Designing an antibody Fv against SdhE

The target is the bacterial FAD assembly factor SdhE, whose residues carry no prefix: MADQAKLNRLFWHSRRGMRELDLLLVPFVQDVYPSLSEPDQVLYEAFLKMEDQDLYSLLMRRVEAREPGLQRIIDLILDHARG

The starting Fv, numbered sequentially along its heavy (H:) and light (L:) chains, is: VH: EVQLVESGGGLVQPGGSLRLSCAASGFTLGDYLMNWVRQAPGKGLEWVGEIAPKVFRGTTHYAESVKGRFTISRDDSKNSLYLQMNSLKTEDTAVYYCARFGVGPSSAPRSERGRWPWGQGTTVTVSS VL: DIVMTQTPLSLSVTPGQPASISCKSSQSLLYKQGGNLLNWVLQKPGQSPQRLIYEASNRDSGVPDRFSGSGSGTDFTLKISRVEAEDVGVYYCMQNLKLPTFGQGTKLEIK

Modelled complex:
């Protein structure tokens, strides 16, 4: 389980300052991340280490993710965005 | 089966306007990155612009040659893509294609996820 | 924008002989999480374009194995080991790492 200090840091890392990314990542870290399994939480944390342009290309589905873990976290983020 | 069908092409004078349509079937258009591509007579392919999946709330990007004159939009209830072309120039004369570049949702059949369907094209002629 | 430059722009080949088309990009197309985002597209006479190769070297379903793509970074090549009459058309390289751009096209004809 993530404590509040960790959640605050993840929120700050999820807020990229790019409107298109913030629309997807900020709601996800607030609404979904706290209830994710520990393996899925680790996937999201790893995802956030990528550069903004790479995150954008993957979330837009401009390019296909090669690794199943990367594809899984992308799917979770987009599923939440669809509501 | 997946199909894209363009319509709305025709003859228009320089400075005029025209709206192209692209009707999609066999997939939900708003789940995919969608594109317009054009081909002037005897010339190569030129990307015109894109509209992001619905979750990006209407984000669009355009080639520099059409920026400010062309607008891409989508009507989810009609599963249709549009290209509004204003201030048309003779160099905008081309066949216009709608096309799906990129990849689909994980739930889509594997044989379809990475496919790039194109429409048959609709012809726009800008001439005085 | 990423400029894509193809050579040659026209190619006339005897059936059964090999063909090779070069594509150079103005920026690296290497995407760490997805490889080289270079595609090859064929437009046969009177038809809409169709993708042949994605990510520089992967053939699309139904594409004969006489087609092969190679290269990395900024330099890419499409090869046809034995040209057949059905291969006639215009070949484009195309990148989608950023906003999509196409090469000028290479017209392949049978000699």
């Amino acid at each position: 389980m993530a404590d509040q200090a960790k959640l605050n840091r993840l929120f700050w890392h999820s807020r990229r300052g790019m409107r298109e990314l913030d629309l997807l990542l900020v709601p996800f870290v607030q609404d979904v991340y706290p209830s994710l399994s520990e393996p899925d939480q680790v996937l999201y944390e790893a995802f956030l280490k990528m550069e903004d342009q790479d995150l954008y290309s993957l979330l837009m589905r401009r390019v296909e993710a090669r690794e199943p873990g990367l594809q899984r976290i992308i799917d979770l983020i987009l599923d939440h965005a669809r509501g | 089966e997946v199909q894209l069908v363009e319509s709305g092409g025709g003859l228009v004078q320089p400075g005029g306007s025209l709206r192209l349509s692209c009707a999609a079937s066999g997939f939900t258009l708003g789940d995919y990155l969608m594109n317009w591509v054009r081909q002037a007579p005897g010339k190569g392919l030129e990307w015109v612009g894109e509209i992001a999946p619905k979750v990006f709330r209407g984000t669009t990007h355009y080639a520099e040659s059409v920026k400010g004159r062309f607008t891409i939009s989508r009507d989810d209830s009609k599963n249709s893509l549009y290209l509004q072309m204003n201030s048309l120039k003779t160099e905008d004369t081309a066949v216009y294609y709608c096309a799906r570049f990129g990849v689909g949702p994980s739930s889509a059949p594997r044989s379809e996820r990475g496919r790039w369907p194109w429409g048959q094209g609709t012809t726009v002629t800008v001439s005085s | 924008d990423i400029v894509m430059t193809q050579t040659p722009l026209s190619l006339s080949v005897t059936p059964g002989q090999p063909a090779s088309i070069s594509c150079k990009s103005s920026q690296s197309l290497l995407y760490k999480q997805g490889g080289n985002l270079l595609n090859w597209v064929l437009q046969k006479p009177g038809q809409s374009p169709q993708r042949l190769i994605y990510e520089a070297s992967n053939r699309d379903s139904g594409v004969p194995d006489r087609f092969s793509g190679s290269g990395s970074g900024t330099d890419f090549t499409l090869k046809i080991s034995r040209v057949e009459a059905e291969d006639v058309g215009v070949y484009y390289c195309m990148q989608n790492l950023k906003l999509p751009t196409f090469g000028q096209g290479t017209k392949l004809e049978i000699k």

All structures and outcomes here are computed predictions, and none has been confirmed by experiment.

1. What happens with H:E50→W and H:F56→A? In CDR-H2, H:E50 forms a salt bridge with the target's R62, while H:F56 nestles among E20, L24, Y56, L59 and M60. The variant ranks far worse than the starting design, which remains the template, the best design so far. No reliable complex emerges. Losing either the charge pair or the ring that covers a largely hydrophobic patch could be responsible.

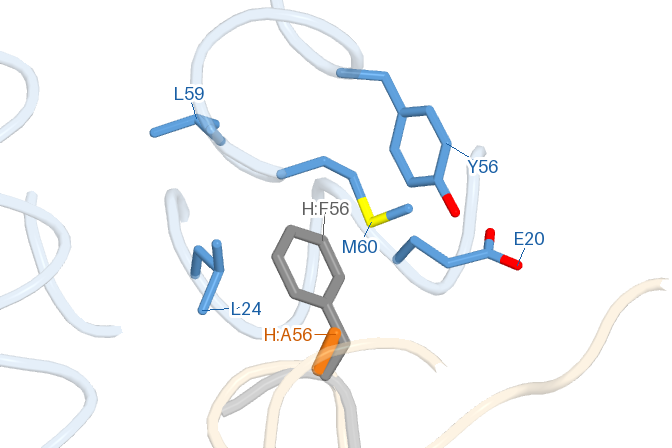
H:F56→A overlaid on the template's pose, with the old side chain gray, the new one orange and target residues E20, L24, Y56, L59 and M60 blue. Dashes in these pictures mark polar contacts in a single prediction; a bond that most other predictions lack is treated as absent in the text.

2. How do H:A108→V and L:K98→E fare? H:A108 has no lasting contact with the target, and L:K98 hydrogen-bonds to R62 through its own backbone. The pair is predicted to be advantageous, and both mutations enter the template. H:V108 still has no steady partner and L:E98 keeps the backbone bond, so the contacts do not explain the gain.

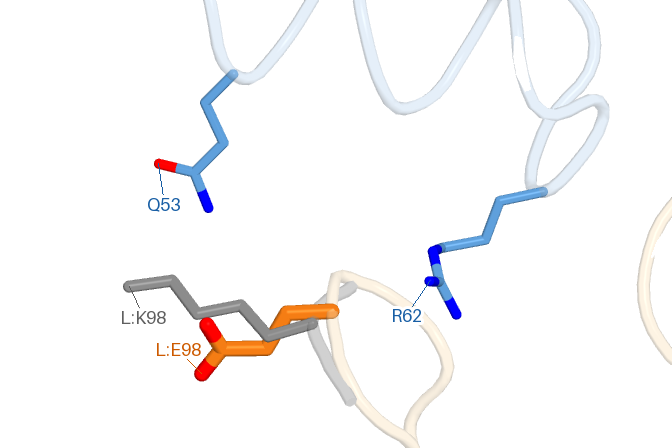
L:K98→E with target residues Q53 and R62.

3. What does L:L37→R do? This CDR-L1 leucine rests against V63. The calculation strongly disfavors the mutation, and leucine stays. The variant cannot be placed on the target with confidence, probably because a long, charged side chain is a poor partner for a small nonpolar one.

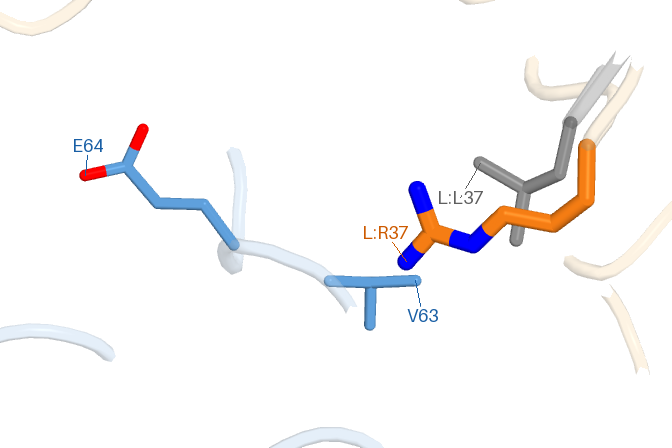
L:L37→R overlaid on the template's pose, near target residues V63 and E64.

4. What follows from H:P105→G with L:Y31→L? H:P105 lies against R61, while L:Y31 hydrogen-bonds to the backbone of D54 and contacts D54, L58 and V63. The variant ranks far worse and is dropped. Its binding mode is uncertain. Glycine may make CDR-H3 too flexible, though its effect cannot be separated here from the loss of the tyrosine.

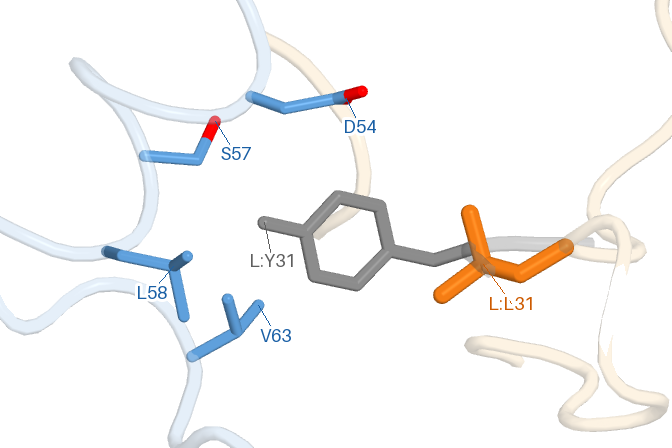
L:Y31→L overlaid on the template's pose, near target residues D54, S57, L58 and V63.

5. How does the design respond to H:R57→N and H:G102→E? H:R57 only grazes L23, and H:G102 makes slight contact with R61 and R62. The pair is predicted to be very damaging, so the template stands. No dependable structure results. Glutamate might seem suited to two nearby arginines, but the loop may need glycine's small size or backbone freedom. The asparagine could also contribute.

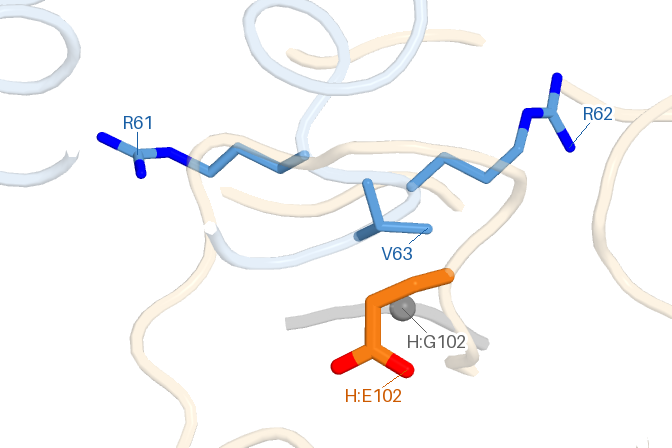
H:G102→E overlaid on the template's pose, near target residues R61, R62 and V63.

6. What about H:D31→E with H:R57→L? H:D31 forms a salt bridge with R82, and H:R57 brushes L23. This variant ranks far worse and is set aside. It has no trustworthy pose to interpret. Like variant 5 it removes H:R57, which may matter more than its light contact suggests, but neither variant isolates that position.

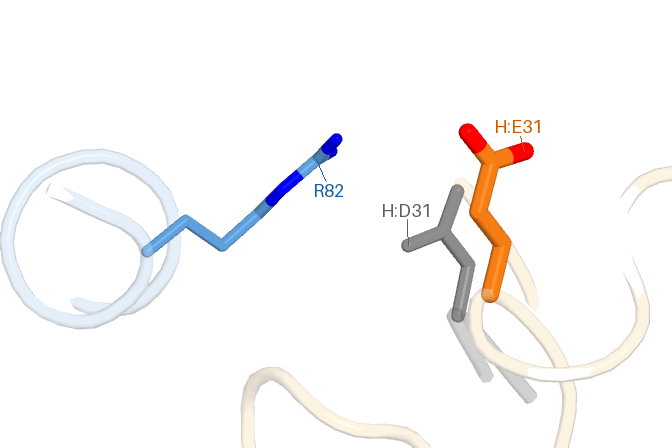
H:D31→E overlaid on the template's pose, near target residue R82.

7. What is the effect of H:S106→T? The serine, in CDR-H3, hydrogen-bonds to D75 on a target helix. The mutation is strongly disfavored by the calculation, and serine is retained. Threonine keeps that bond, adds one through its backbone and presses against Q71 and D75. Elsewhere, H:V55 loses L24 and L:Q33 loses M50. The extra methyl group may shift how the Fv sits, although the contacts do not clearly account for so large a penalty.

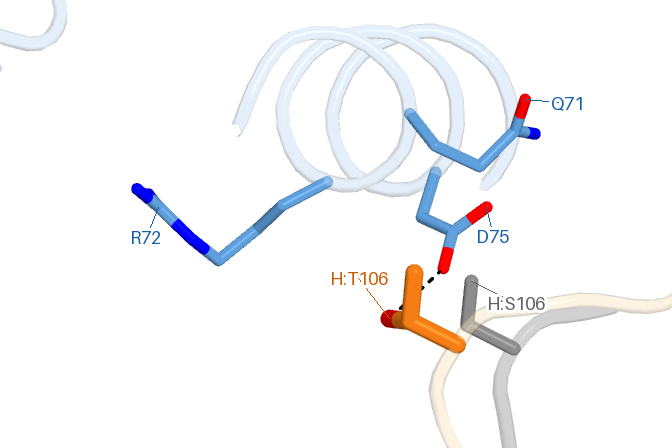
H:S106→T with target residues Q71, R72 and D75.

8. What comes of pairing L:Y31→L with the reversion L:E98→K? The tyrosine bonds to the D54 backbone and touches D54, L58 and V63, and the L:E98 backbone bonds to R62. The pair is predicted to be tolerated, ranking about level with the template, which is kept. L:L31 touches only D54, and L:K98 preserves the R62 bond. The backbones of L:K32 and L:Q33 gain bonds to D54, perhaps offsetting lost contacts here and in CDR-H2. This casts suspicion on H:P105→G in variant 4, although the two variants also differ at L:98.

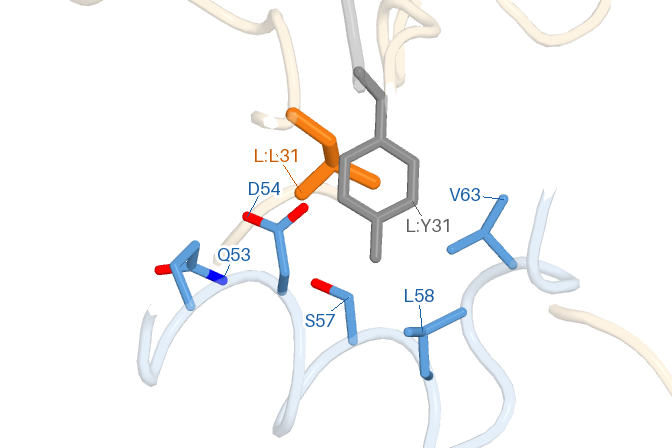
L:Y31→L with target residues Q53, D54, S57, L58 and V63.

9. Where do H:G102→P and L:G35→M lead? H:G102 skims R61 and R62, and L:G35 skims R66. The variant ranks far worse, and both glycines stay. The prediction settles on no clear complex. Either loop may depend on a backbone shape or a tight space that suits only glycine.

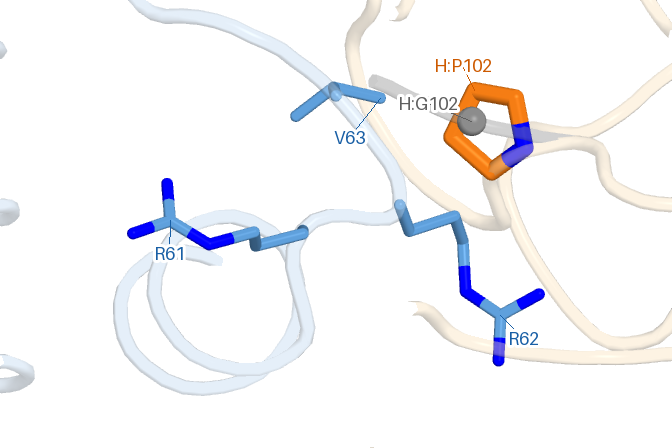
H:G102→P overlaid on the template's pose, near target residues R61, R62 and V63.

10. How does H:L33→D fare? This CDR-H1 leucine sits against M60 and R62. The mutation is predicted to be severely damaging and is not kept. No reliable pose is found. Although R62 offers a positive charge, the position probably needs a nonpolar surface against M60, where burying a carboxylate would be costly.

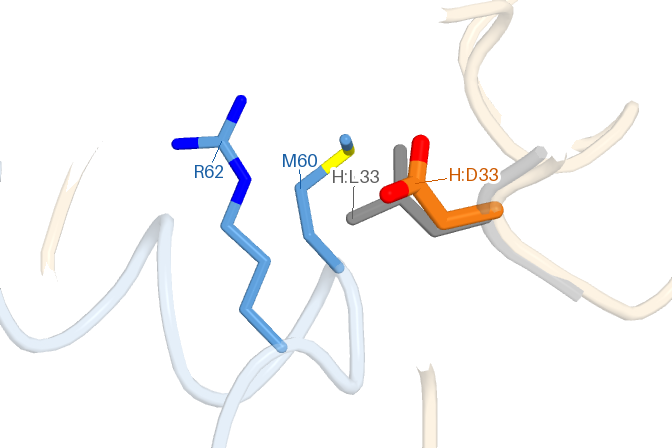
H:L33→D with target residues M60 and R62.

11. What do H:F56→Y and H:G102→E do together? H:F56 contacts E20, L24, Y56, L59 and M60, and H:G102 lies at the edge of R61 and R62. The calculation strongly disfavors the pair, leaving the template unchanged. The variant's placement is uncertain. H:G102→E, shared with variant 5, is a plausible cause, so whether H:56 can accommodate a hydroxyl group is unresolved.

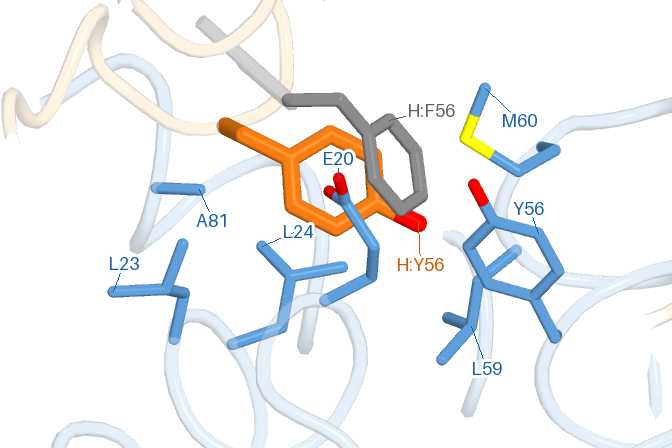
H:F56→Y with target residues E20, L23, L24, Y56, L59, M60 and A81.

12. What happens when CDR-L3 takes L:N96→E and L:L99→D? Both original residues lightly touch R62, and L:N96 also grazes V63. The variant ranks far worse and is discarded. It yields no well-defined interface. R62 already pairs with H:E50, so two more acids may crowd negative charge into one place.

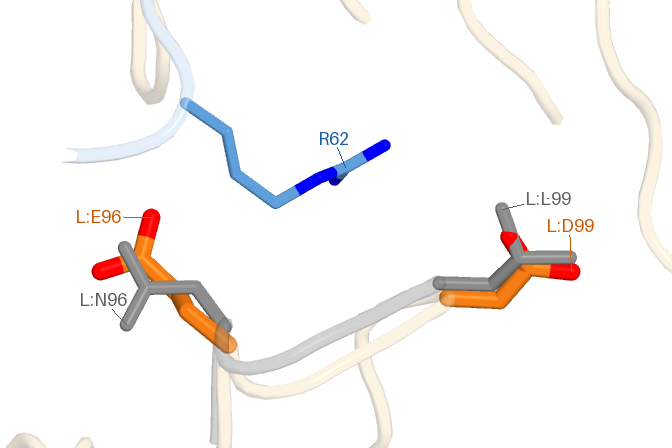
L:N96→E and L:L99→D overlaid on the template's pose, near target residue R62.

13. What does H:P53→Q change? The CDR-H2 proline leans on M60. The mutation is favored by the calculation and joins the template. Glutamine keeps that contact and hydrogen-bonds to the M60 backbone, which proline's side chain cannot do. The backbones of H:F56 and H:R57 also gain bonds to R19, and H:T59 gains one to E20. A better-seated loop plausibly outweighs the losses, which include the salt bridge from H:D31 to R82.

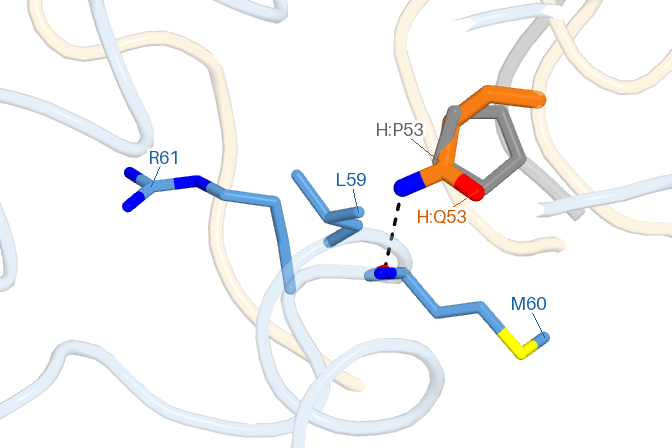
H:P53→Q with target residues L59, M60 and R61.

14. How do H:Q53→N and L:L37→K compare with the template? H:Q53 touches M60 and bonds to its backbone, and L:L37 covers V63. Together they are predicted to be very damaging, and neither is adopted. No convincing complex is modelled. Lysine beside V63 echoes the arginine of variant 3 and may be explanation enough, though asparagine could also be too short to reach the M60 backbone.

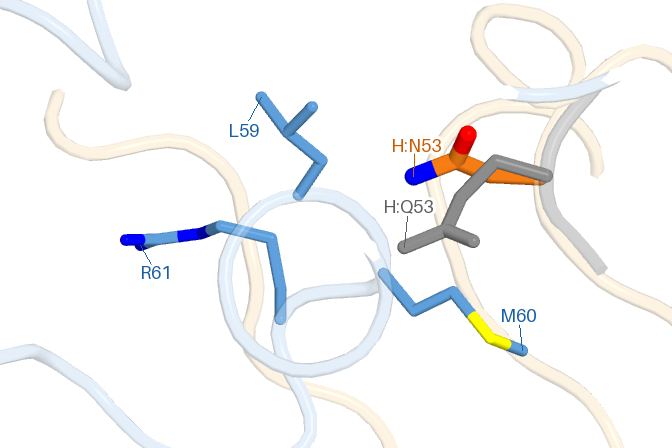
H:Q53→N overlaid on the template's pose, near target residues L59, M60 and R61.

15. What does the charge reversal L:E98→R do? In the current template, the glutamate makes only faint contact with R62. Arginine is predicted to be tolerated, with no real change in rank, so glutamate stays. L:R98 forms a salt bridge with D54, hydrogen bonds with Q53 and S57, and a backbone bond with R62. The cost of ordering and desolvating a long side chain may cancel what these contacts offer.

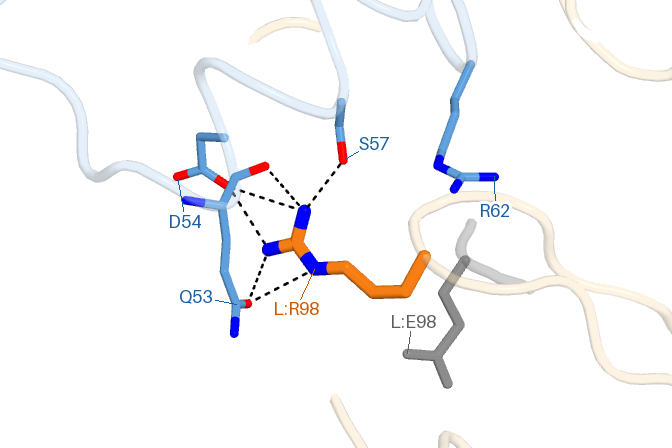
L:E98→R with target residues Q53, D54, S57 and R62.

16. What results from H:P105→D with L:Y31→D? H:P105 now rests on R82, while L:Y31 hydrogen-bonds to D54 and touches V63. The variant ranks better and becomes the template. Each aspartate forms a salt bridge, H:D105 with R82 and L:D31 with R66. H:Q53 adds a bond to the L59 backbone and the framework residue H:H61 engages Y56 and M60, while H:G104 loses its bond to R61. Matching the two arginines' charges probably helps, but neither mutation can be credited alone.

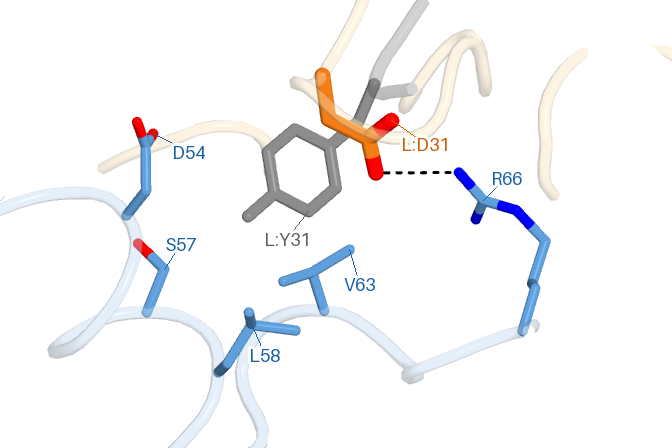
L:Y31→D with target residues D54, S57, L58, V63 and R66.

17. What about H:L33→G with H:G104→D? H:L33 lies against M60 and R62, and H:G104 scarcely reaches R61. The calculation strongly disfavors the variant, and the template holds. H:G33 has no lasting target contact, H:D104 still only brushes R61, and H:H61 loses Y56 and M60, though H:D31 regains R82. Losing the leucine is a likely cause, consistent with variant 10, but the aspartate may share the blame.

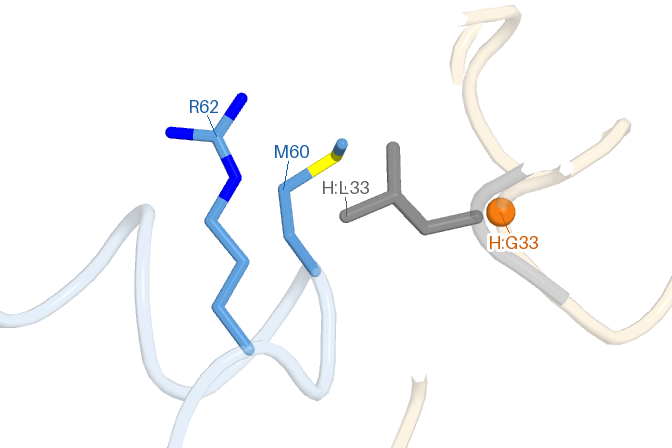
H:L33→G with target residues M60 and R62.

18. What is the effect of H:T59→V? The threonine hydrogen-bonds to R19 and E20 and sits against E20. The variant ranks worse, so threonine is kept. Valine, similar in shape, still touches E20 but makes neither bond, and the bond from the H:F56 backbone to R19 also disappears. The hydroxyl group appears to support this polar network.

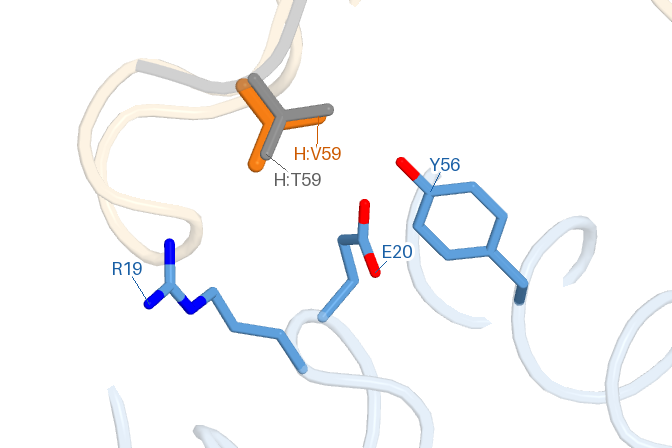
H:T59→V with target residues R19, E20 and Y56.

The best design overall is variant 16, which carries H:P53→Q, H:P105→D, H:A108→V, L:Y31→D and L:K98→E. It ranks far better than the starting design, and its interface is predicted with confidence.

Its sequence is: VH: EVQLVESGGGLVQPGGSLRLSCAASGFTLGDYLMNWVRQAPGKGLEWVGEIAQKVFRGTTHYAESVKGRFTISRDDSKNSLYLQMNSLKTEDTAVYYCARFGVGDSSVPRSERGRWPWGQGTTVTVSS VL: DIVMTQTPLSLSVTPGQPASISCKSSQSLLDKQGGNLLNWVLQKPGQSPQRLIYEASNRDSGVPDRFSGSGSGTDFTLKISRVEAEDVGVYYCMQNLELPTFGQGTKLEIK

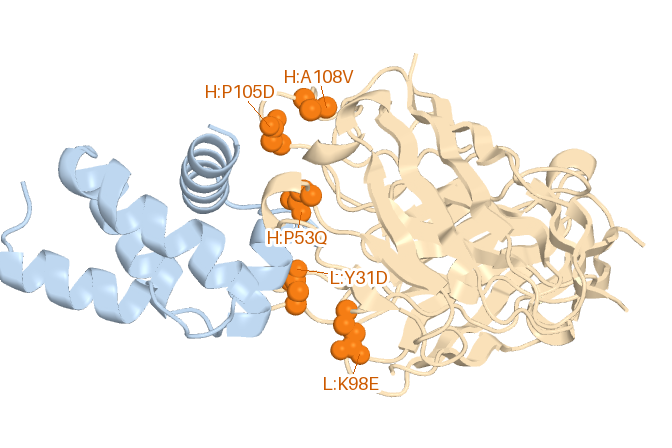
The whole final complex, with the target pale blue, the binder pale orange and the side chains that differ from the start as orange spheres.

Against SdhE, the predictions favor nonpolar side chains around M60 and V63. Keep leucine at H:33, against M60 and R62, and at L:37, against V63. H:F56 covers the patch formed by L24, Y56, L59 and M60 and seems worth keeping, although it is never mutated alone. Around this core, the favored hydrogen-bonding residues are glutamine at H:53 for the backbone of L59 and M60, threonine at H:59 for R19 and E20, and serine at H:106 for D75. H:V103 adds a backbone-to-backbone bond with R61.

The favored design also matches charges at specific sites. H:E50 meets R62, H:D105 meets R82, L:D31 and L:E55 meet R66, and H:R110 and H:R113 meet E64. Position L:98 appears to accept either charge.

The predictions argue against aspartate at H:33, a positive charge at L:37, threonine at H:106 and loss of the hydroxyl at H:59. Less certainly, because the evidence comes from paired mutations, they also disfavor replacing H:G102 or H:R57, putting glycine at H:105, and adding acids at L:96 and L:99 beside the already paired R62.